The target was a protein from Posidoniimonas corsicana containing a transcriptional coactivator p15 (PC4) C-terminal domain, and the binder was a helical minibinder of 92 residues.

Target sequence: MTNSTTKNAPVDRVRLGRISAAIWKQTAGDGKTFYNFTIERSYKDEAGNYQSAASFSLGDALVVAKLANLVDTRIRKLMDAEYAASRSDEEYGDAE

Starting binder: QFSFMYQVYRRNILSAERYNKRHPSKKLTKLIAKAKAALKNFDALAKENGIGADELDDAIEKRLSKAAAKKYFQGDDDVESALDDIKRFIAQ

Structure prediction before any mutation:
């Protein structure tokens, strides 16, 4: 059984039609953080309930590609913001 | 100027038309006509609300009124439903 808590909300979500990407911030066992993402489509099952799936058809391919490209941009922005914040924390007061 | 989702939907309809040319069906012709009508309505809603190629659903929801956004996303869902009917027909 993993001891990772996977119930936290995604830090960002990008949606196009019935397909969405979710960006997650995770903490590894050494305390280091990293990002991953999921892409899912919603669909209506035979009973009329909405479900999610991670398999796609040809008609979904360009949407998945667009979402993956947007995810790359958004994760890099998140990482850049974290780097900038860490540099601010490292400055010494006598150099201000 | 056409939204990104319009371009996706148009391409999927063209694929259905190509299939119908190779395997003619009166039922598929009617399903394609329904999808084209839904797409025309969706495009009109996108243009009415100034929705271009790069605007994402979250941004649309934030800047449009609740009523306008609901109408736009219903138009989107109508295209998706029409394409689902085509997909099921071809897969049989």
């Amino acid at each position: 059984m993993t001891n990772s808590t996977t119930k936290n909300a995604p830090v960002d979500r990008v949606r196009l039609g019935r397909i969405s990407a979710a960006i997650w911030k995770q903490t590894a066992g050494d305390g280091k953080t990293f990002y991953n993402f999921t892409i899912e489509r919603s669909y209506k099952d035979e009973a009329g309930n909405y479900q999610s799936a991670a398999s796609f058809s040809l008609g979904d391919a360009l949407v998945v590609a667009k979402l993956a490209n947007l995810v790359d941009t958004r994760i890099r922005k998140l990482m850049d913001a974290e780097y900038a914040a860490s540099r601010s924390d490292e400055e010494y007061g006598d150099a201000e | 100027q056409f939204s990104f989702m319009y371009q996706v939907y148009r391409r999927n309809i063209l694929s259905a038309e190509r299939y119908n040319k190779r395997h003619p069906s009166k039922k598929l012709t009617k399903l394609i006509a329904k999808a084209k009508a839904a797409l025309k309505n969706f495009d009109a809603l996108a243009k009415e609300n100034g929705i271009g190629a790069d605007e994402l659903d979250d941004a649309i929801e934030k800047r449009l009124s609740k009523a306008a956004a609901k109408k736009y996303f219903q138009g989107d869902d109508d295209v998706e439903s029409a394409l689902d009917d085509i997909k099921r027909f071809i897969a049989q």

The site on the target combined a helical surface (G59, L62, V63, K66, L70 and R74) with strand residues (R13 to L16, R41, Y43, K44 and Y50) and loop residues (G17, R18, E46 and S57). All structures and binding effects here were computed, not measured. Each design was made by editing the baseline, the best binder up to that point, and was compared with it.

## Design 1: D84Q

The binder's D84, in helix 4, formed a salt bridge with target R18. With glutamine there, predicted binding was essentially unchanged, and the baseline stayed. Q84 hydrogen-bonded to R18 and to the backbone of target K44, perhaps offsetting the lost charge pair. Elsewhere, binder D58 paired with target R74, while binder L56 left target V14 and L16.

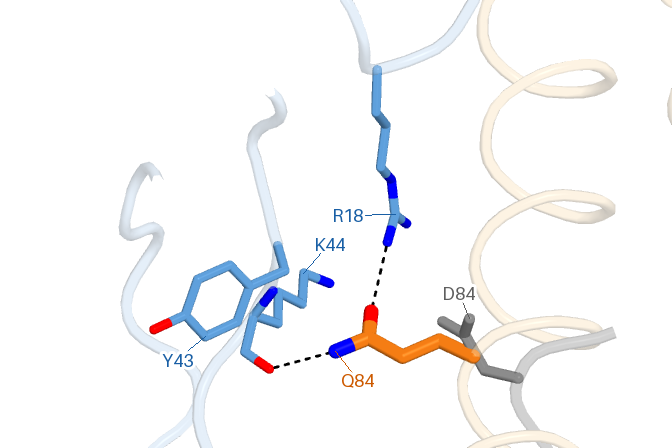
D84Q near target R18, Y43 and K44, with the old side chain in gray, the new one in orange and target residues in blue. Throughout, dashed lines are the polar contacts of just the one model drawn; the discussion ignores those that don't recur across predictions.

## Design 2: F4H

In the binder's helix 1, F4 rested against target L16, V63 and K66. Histidine brought a large predicted loss and was dropped. The model could no longer place the binder reliably. A smaller, more polar ring was probably a poor match for this greasy patch.

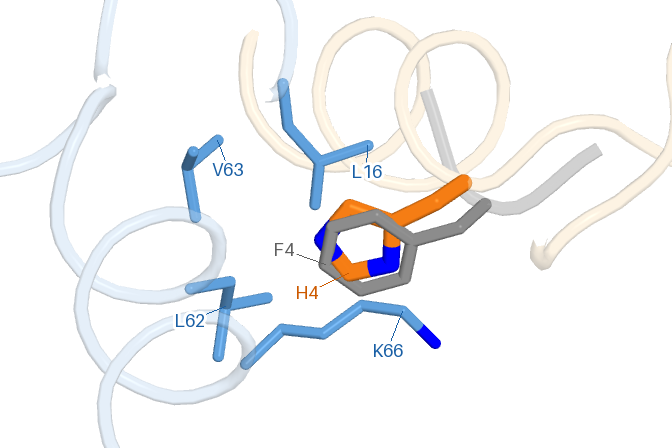
F4H with target L16, L62, V63 and K66.

## Design 3: E61D

This edit shortened the binder's E61, a helix 3 residue salt-bridged to target R15. The design scored level with the baseline and was not kept. D61 made no lasting contact with the target, suggesting that the original bridge contributed little.

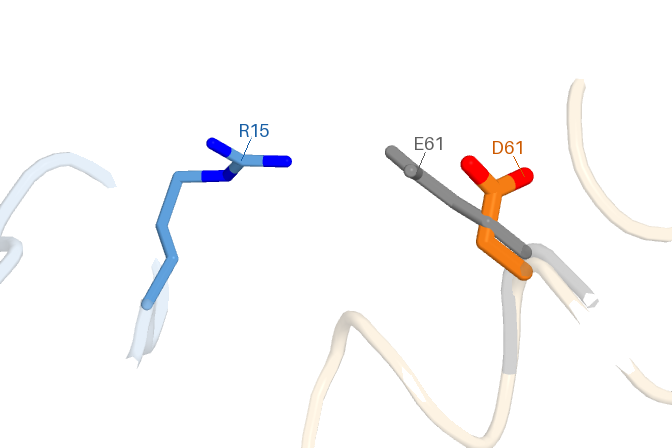
E61D beside target R15.

## Design 4: F4W

Tryptophan replaced the binder's F4 in its contact with target L16, V63 and K66. The result was a far poorer predicted binder, with no dependable docked structure. The larger ring may not have fitted, so aromatic character alone seemed insufficient.

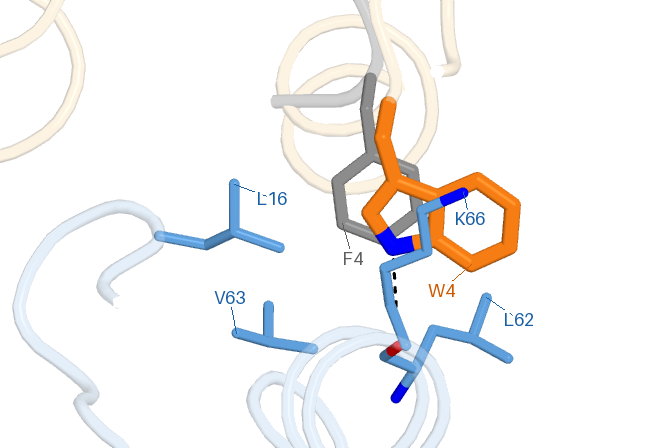
F4W with target L16, L62, V63 and K66.

## Design 5: M5Y+Y9R+D54S

In helix 1, the binder's M5 lay against target L16 and V63, and its Y9 grazed target G17. Its loop residue D54 paired with target K66. Changing all three was computed to be strongly unfavorable, and the binding arrangement became uncertain. Disturbed packing or the missing acid could have been responsible, but this design could not separate the edits.

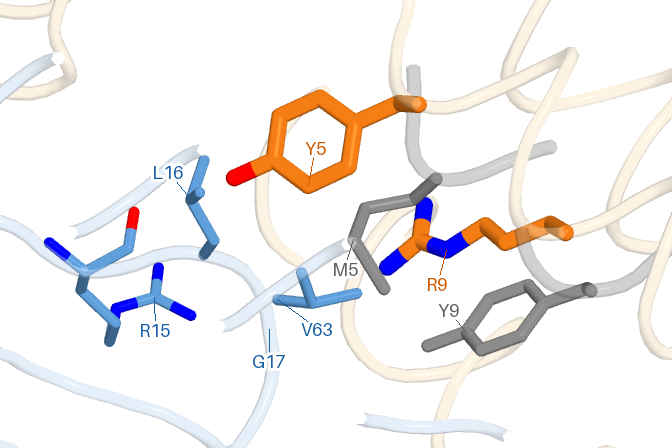
M5Y and Y9R near target R15, L16, G17 and V63.

## Design 6: R11E+D76Y+D84I

The binder's R11, in helix 1, leaned on target L62. In helix 4, D76 brushed target G17 and D84 bridged to target R18. The combination scored below the baseline and gave no trustworthy complex. Isoleucine could not have supplied a polar partner for R18, though the other edits may have mattered as much.

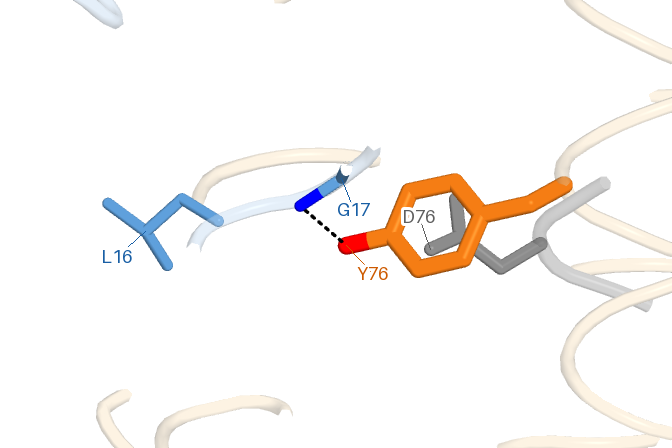
D76Y near target L16 and G17.

## Design 7: F4L

Here leucine took over from the binder's F4, next to target L16, V63 and K66. The predicted loss was large, and the binder's position was unresolved. Leucine kept the hydrophobicity but not the flat ring. Together with histidine and tryptophan, it suggested that the patch needed phenylalanine's particular size and shape as well as its nonpolar surface.

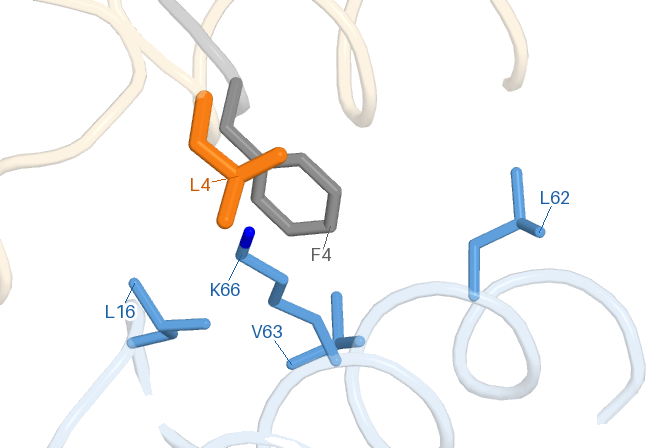
F4L with target L16, L62, V63 and K66.

## Design 8: D54E

The binder's D54, salt-bridged to target K66, was lengthened to glutamate. Predicted binding hardly moved, and the baseline was retained. E54 kept the bridge, although binder L56 slipped off target L16. A flexible lysine could presumably meet an acid of either length.

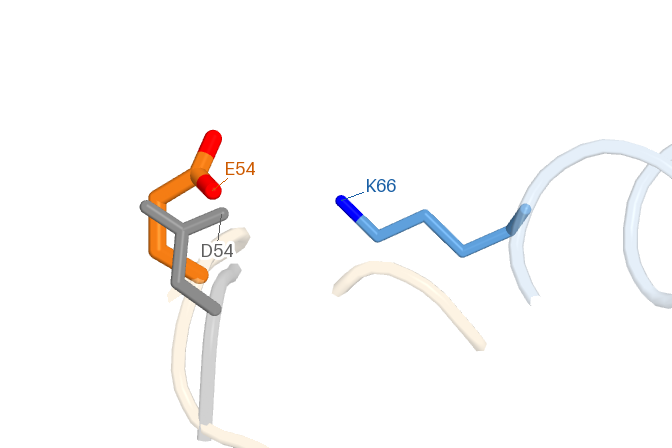
D54E beside target K66.

## Design 9: S81D

The binder's S81, in helix 4, hydrogen-bonded to target R18. Aspartate produced a predicted gain, and this design became the baseline. D81 formed a salt bridge with R18, joining the binder's D77 and D84 around that arginine. Replacing a neutral hydroxyl with a complementary charge was the likely benefit.

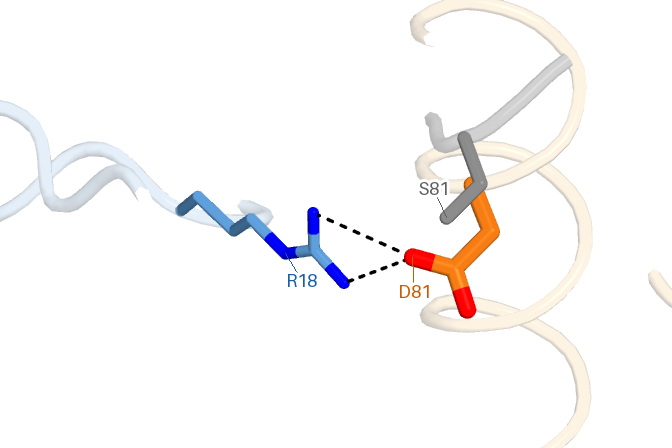
S81D beside target R18.

## Design 10: M5Y

This design changed only the binder's M5, which nestled against target L16 and V63. It scored far below the baseline, and the model settled on no convincing arrangement. A rigid ring with a polar tip probably could not follow the surface as methionine did. This edit might therefore have been enough to explain design 5.

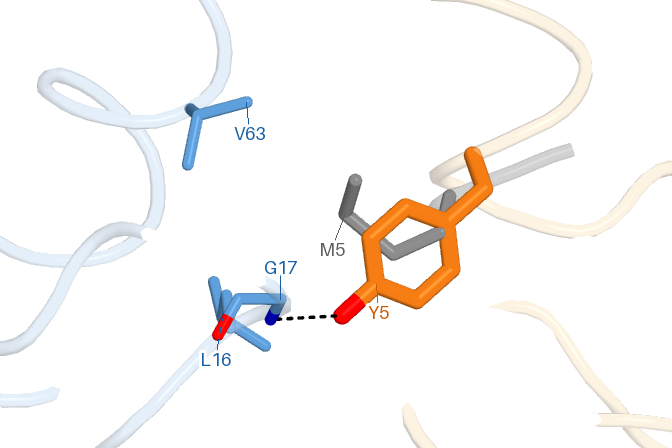
M5Y with target L16, G17 and V63.

## Design 11: E80K

The binder's E80, in helix 4, lay along target R18. Reversing its charge with lysine made a much poorer predicted binder whose placement was unreliable. Repulsion from the arginine was a plausible cause.

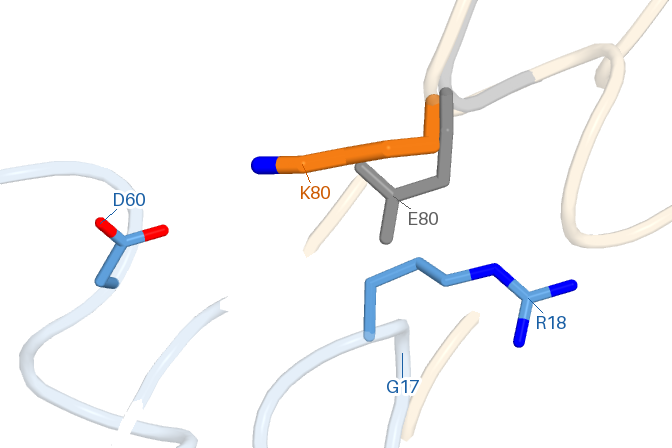
E80K near target G17, R18 and D60.

## Design 12: E80R

Arginine was next to replace the binder's E80 alongside target R18. This was computed to be unfavorable, and the baseline stood. R80 hydrogen-bonded to the backbone of target G17 but pressed its positive charge close to R18. Binder D81 and D84 lost their bridges to R18, and binder D57 lost its bridge to target R15 while gaining a backbone bond there. Both basic replacements thus pointed to a charge conflict at this position.

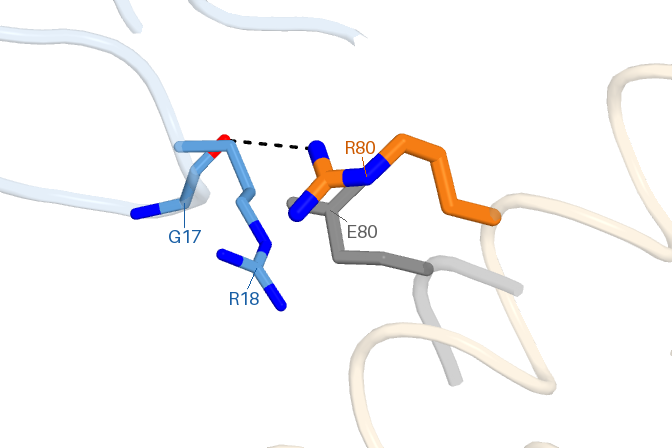
E80R with target G17 and R18.

## Design 13: M5F+D57I+K87Y

The binder's M5 touched target L16 and V63, its helix 3 residue D57 bridged to target R15, and its helix 4 residue K87 skimmed target S57. Editing them together caused a large predicted loss and left the docking in doubt. A ring at position 5 echoed M5Y, and isoleucine removed an acid from R15, but neither could be blamed individually.

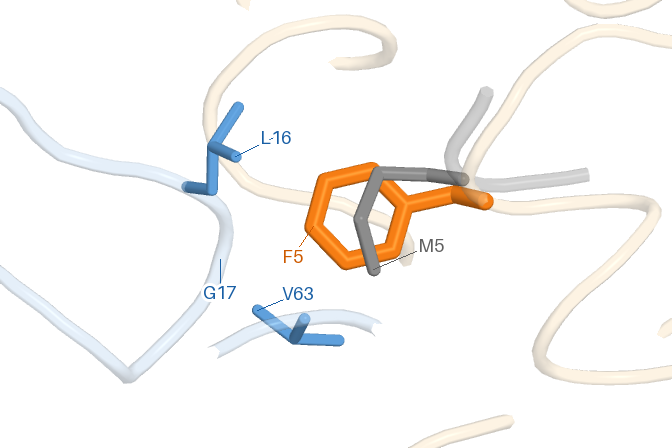
M5F with target L16, G17 and V63.

## Design 14: D77P

In helix 4, the binder's D77 formed a salt bridge with target R18. The proline version scored well below the baseline. P77 hardly reached R18, and the effects spread: binder M5, D54 and L56 lost their contacts with target V63, K66 and L70, respectively. Binder Q74 did gain a backbone bond to target G17. Besides removing the charge, proline may have distorted the helix and shifted the binder.

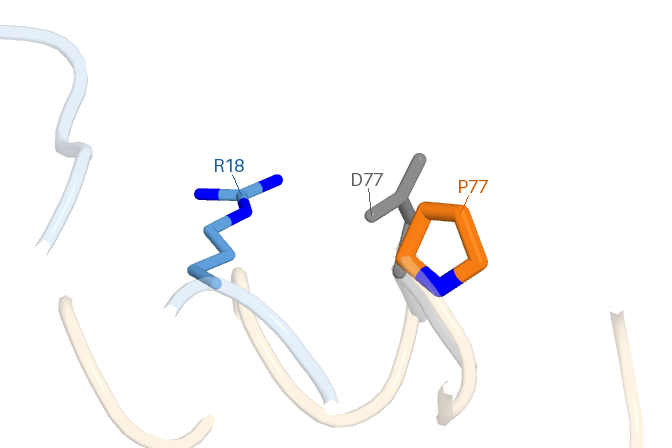
D77P beside target R18.

## Design 15: F4L+D54N+E80V

In this baseline, the binder's F4 contacted target L16, L62, V63 and K66, while its D54 paired with K66 and its E80 lay against target R18. The triple edit was computed to be highly unfavorable, with no credible bound structure. F4L had already been costly alone, so little could be inferred about removing the two acids.

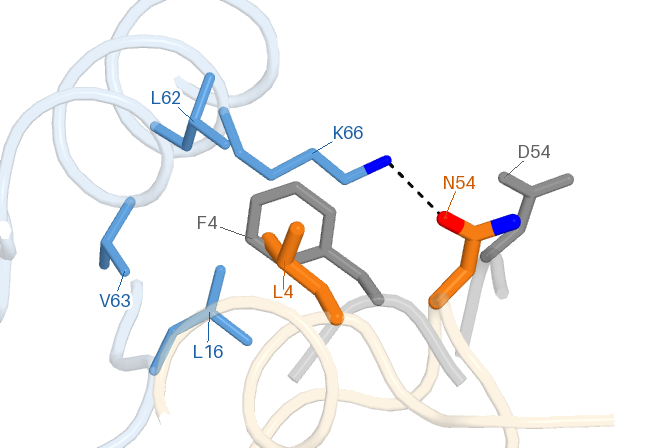
F4L and D54N with target L16, L62, V63 and K66.

## Design 16: F4L+E61D+D81A

These edits altered the binder's F4 on the patch around target V63, its E61 bridging to target R15, and its D81 bridging to target R18. A large predicted loss followed, and the binder's location was unclear. F4L was again a likely cause, possibly compounded by losing the charge at position 81.

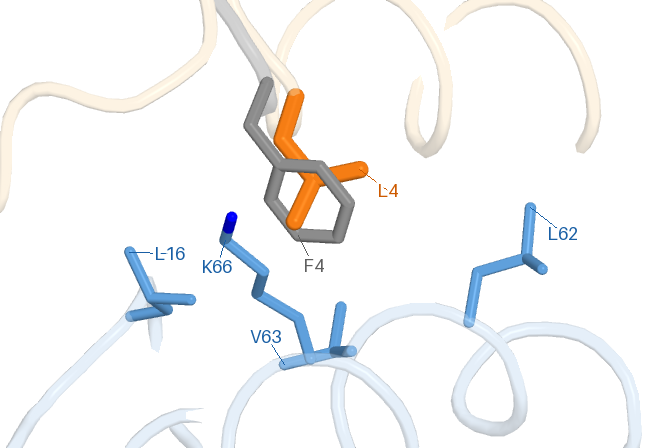
F4L with target L16, L62, V63 and K66.

## Design 17: D84Q

The binder's D84, still salt-bridged to target R18, was changed to glutamine again, now with D81 present. This was a better predicted binder and became the baseline. Q84 hydrogen-bonded to R18 and the backbone of target K44, as in design 1. This time binder D77 also reached target K44 and Y50, and binder D81 settled against K44. With D81 supplying charge, position 84 may have been more useful as an amide, which can donate hydrogen bonds as well as accept them.

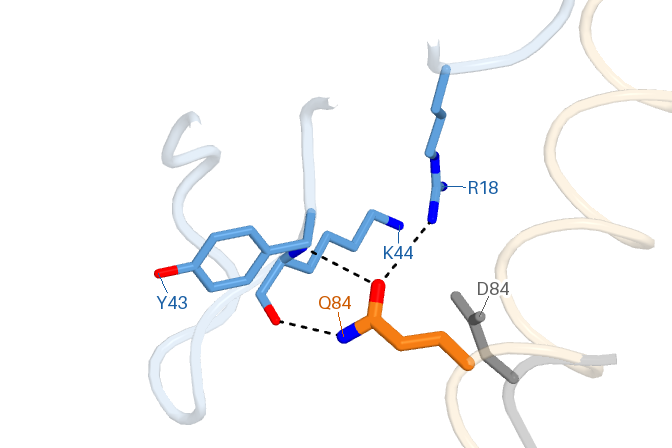
D84Q near target R18, Y43 and K44.

## Design 18: D81N

The binder's D81 now bridged to both target R18 and K44. Asparagine, similar in shape but neutral, scored below the baseline and was discarded. N81 kept only a hydrogen bond to R18, and binder D77 lost its bond to target Y50. Since aspartate had outperformed both serine and asparagine, its negative charge appeared to be what counted.

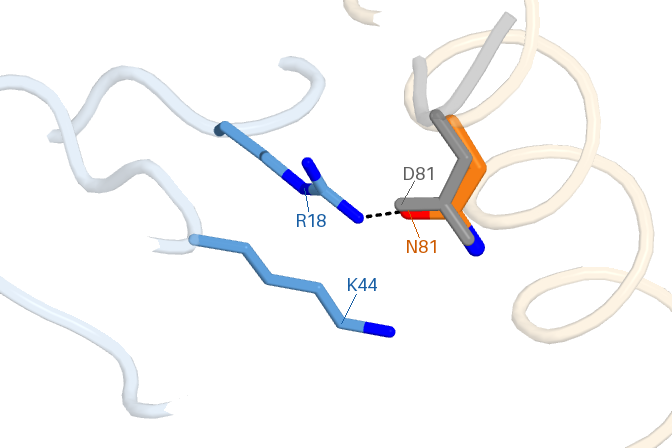
D81N with target R18 and K44.

## Design 19: L56D+D76Q+R88K

The binder's loop residue L56 touched target L70. In helix 4, its D76 lightly met target G17, and its R88 hydrogen-bonded to the backbone of target K44. Together the edits gave a predicted gain and were kept.

D56 lay against target V14, hydrogen-bonded to the backbone of target R15 and formed a salt bridge with target R74. Q76 remained marginal, and K88 only grazed target E46. Nearby, the backbones of binder A53 and D57 bonded to target K66 and R15, respectively, although binder E80 lost a bond to the backbone of target R18. The new polar contacts around the loop offered a plausible explanation, but no edit was tested alone.

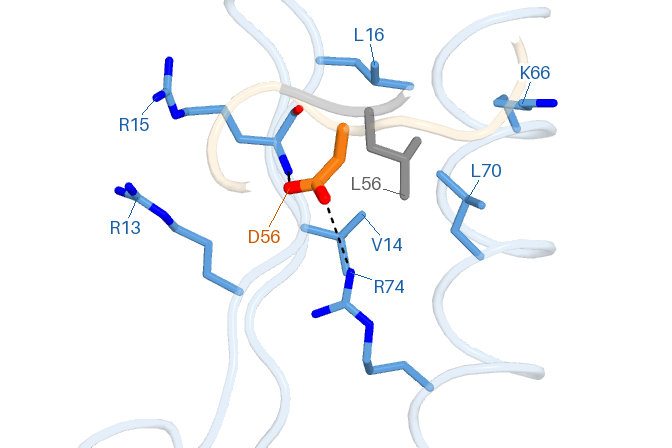
L56D among target R13, V14, R15, L16, K66, L70 and R74.

## The final design

Design 19 was the best overall, carrying L56D+D76Q+S81D+D84Q+R88K. It was a far better predicted binder than the start, and its interface was modelled with confidence.

Final binder: QFSFMYQVYRRNILSAERYNKRHPSKKLTKLIAKAKAALKNFDALAKENGIGADEDDDAIEKRLSKAAAKKYFQGQDDVEDALQDIKKFIAQ

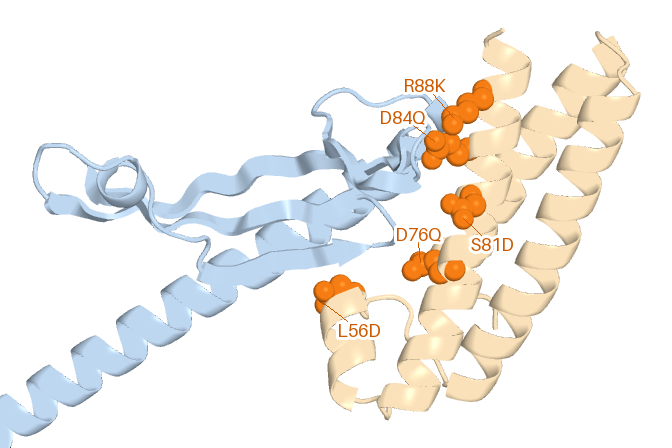
The final complex, with the target in pale blue, the binder in pale orange and side chains that differ from the start as orange spheres.

## What this target wants

The predictions favored a closely fitted hydrophobic contact supported by acidic side chains. On binder helix 1, that meant keeping F4 and M5 against the patch around target L16 and V63. Histidine, tryptophan or leucine at position 4 and tyrosine at 5 each caused a large predicted loss.

Around target R18 and K44, the predictions favored binder D77, E80 and D81, with glutamine at 84 once D81 was in place. Positive charge at 80, proline at 77 and a neutral residue at 81 were the things to avoid.

In the binder's loop and helix 3, acids at 54, 56, 57 and 58 faced the basic stretch formed by target K66, R74, R15 and R13, although D56 was only tested alongside other edits. Aspartate and glutamate scored about equally at binder positions 54 and 61.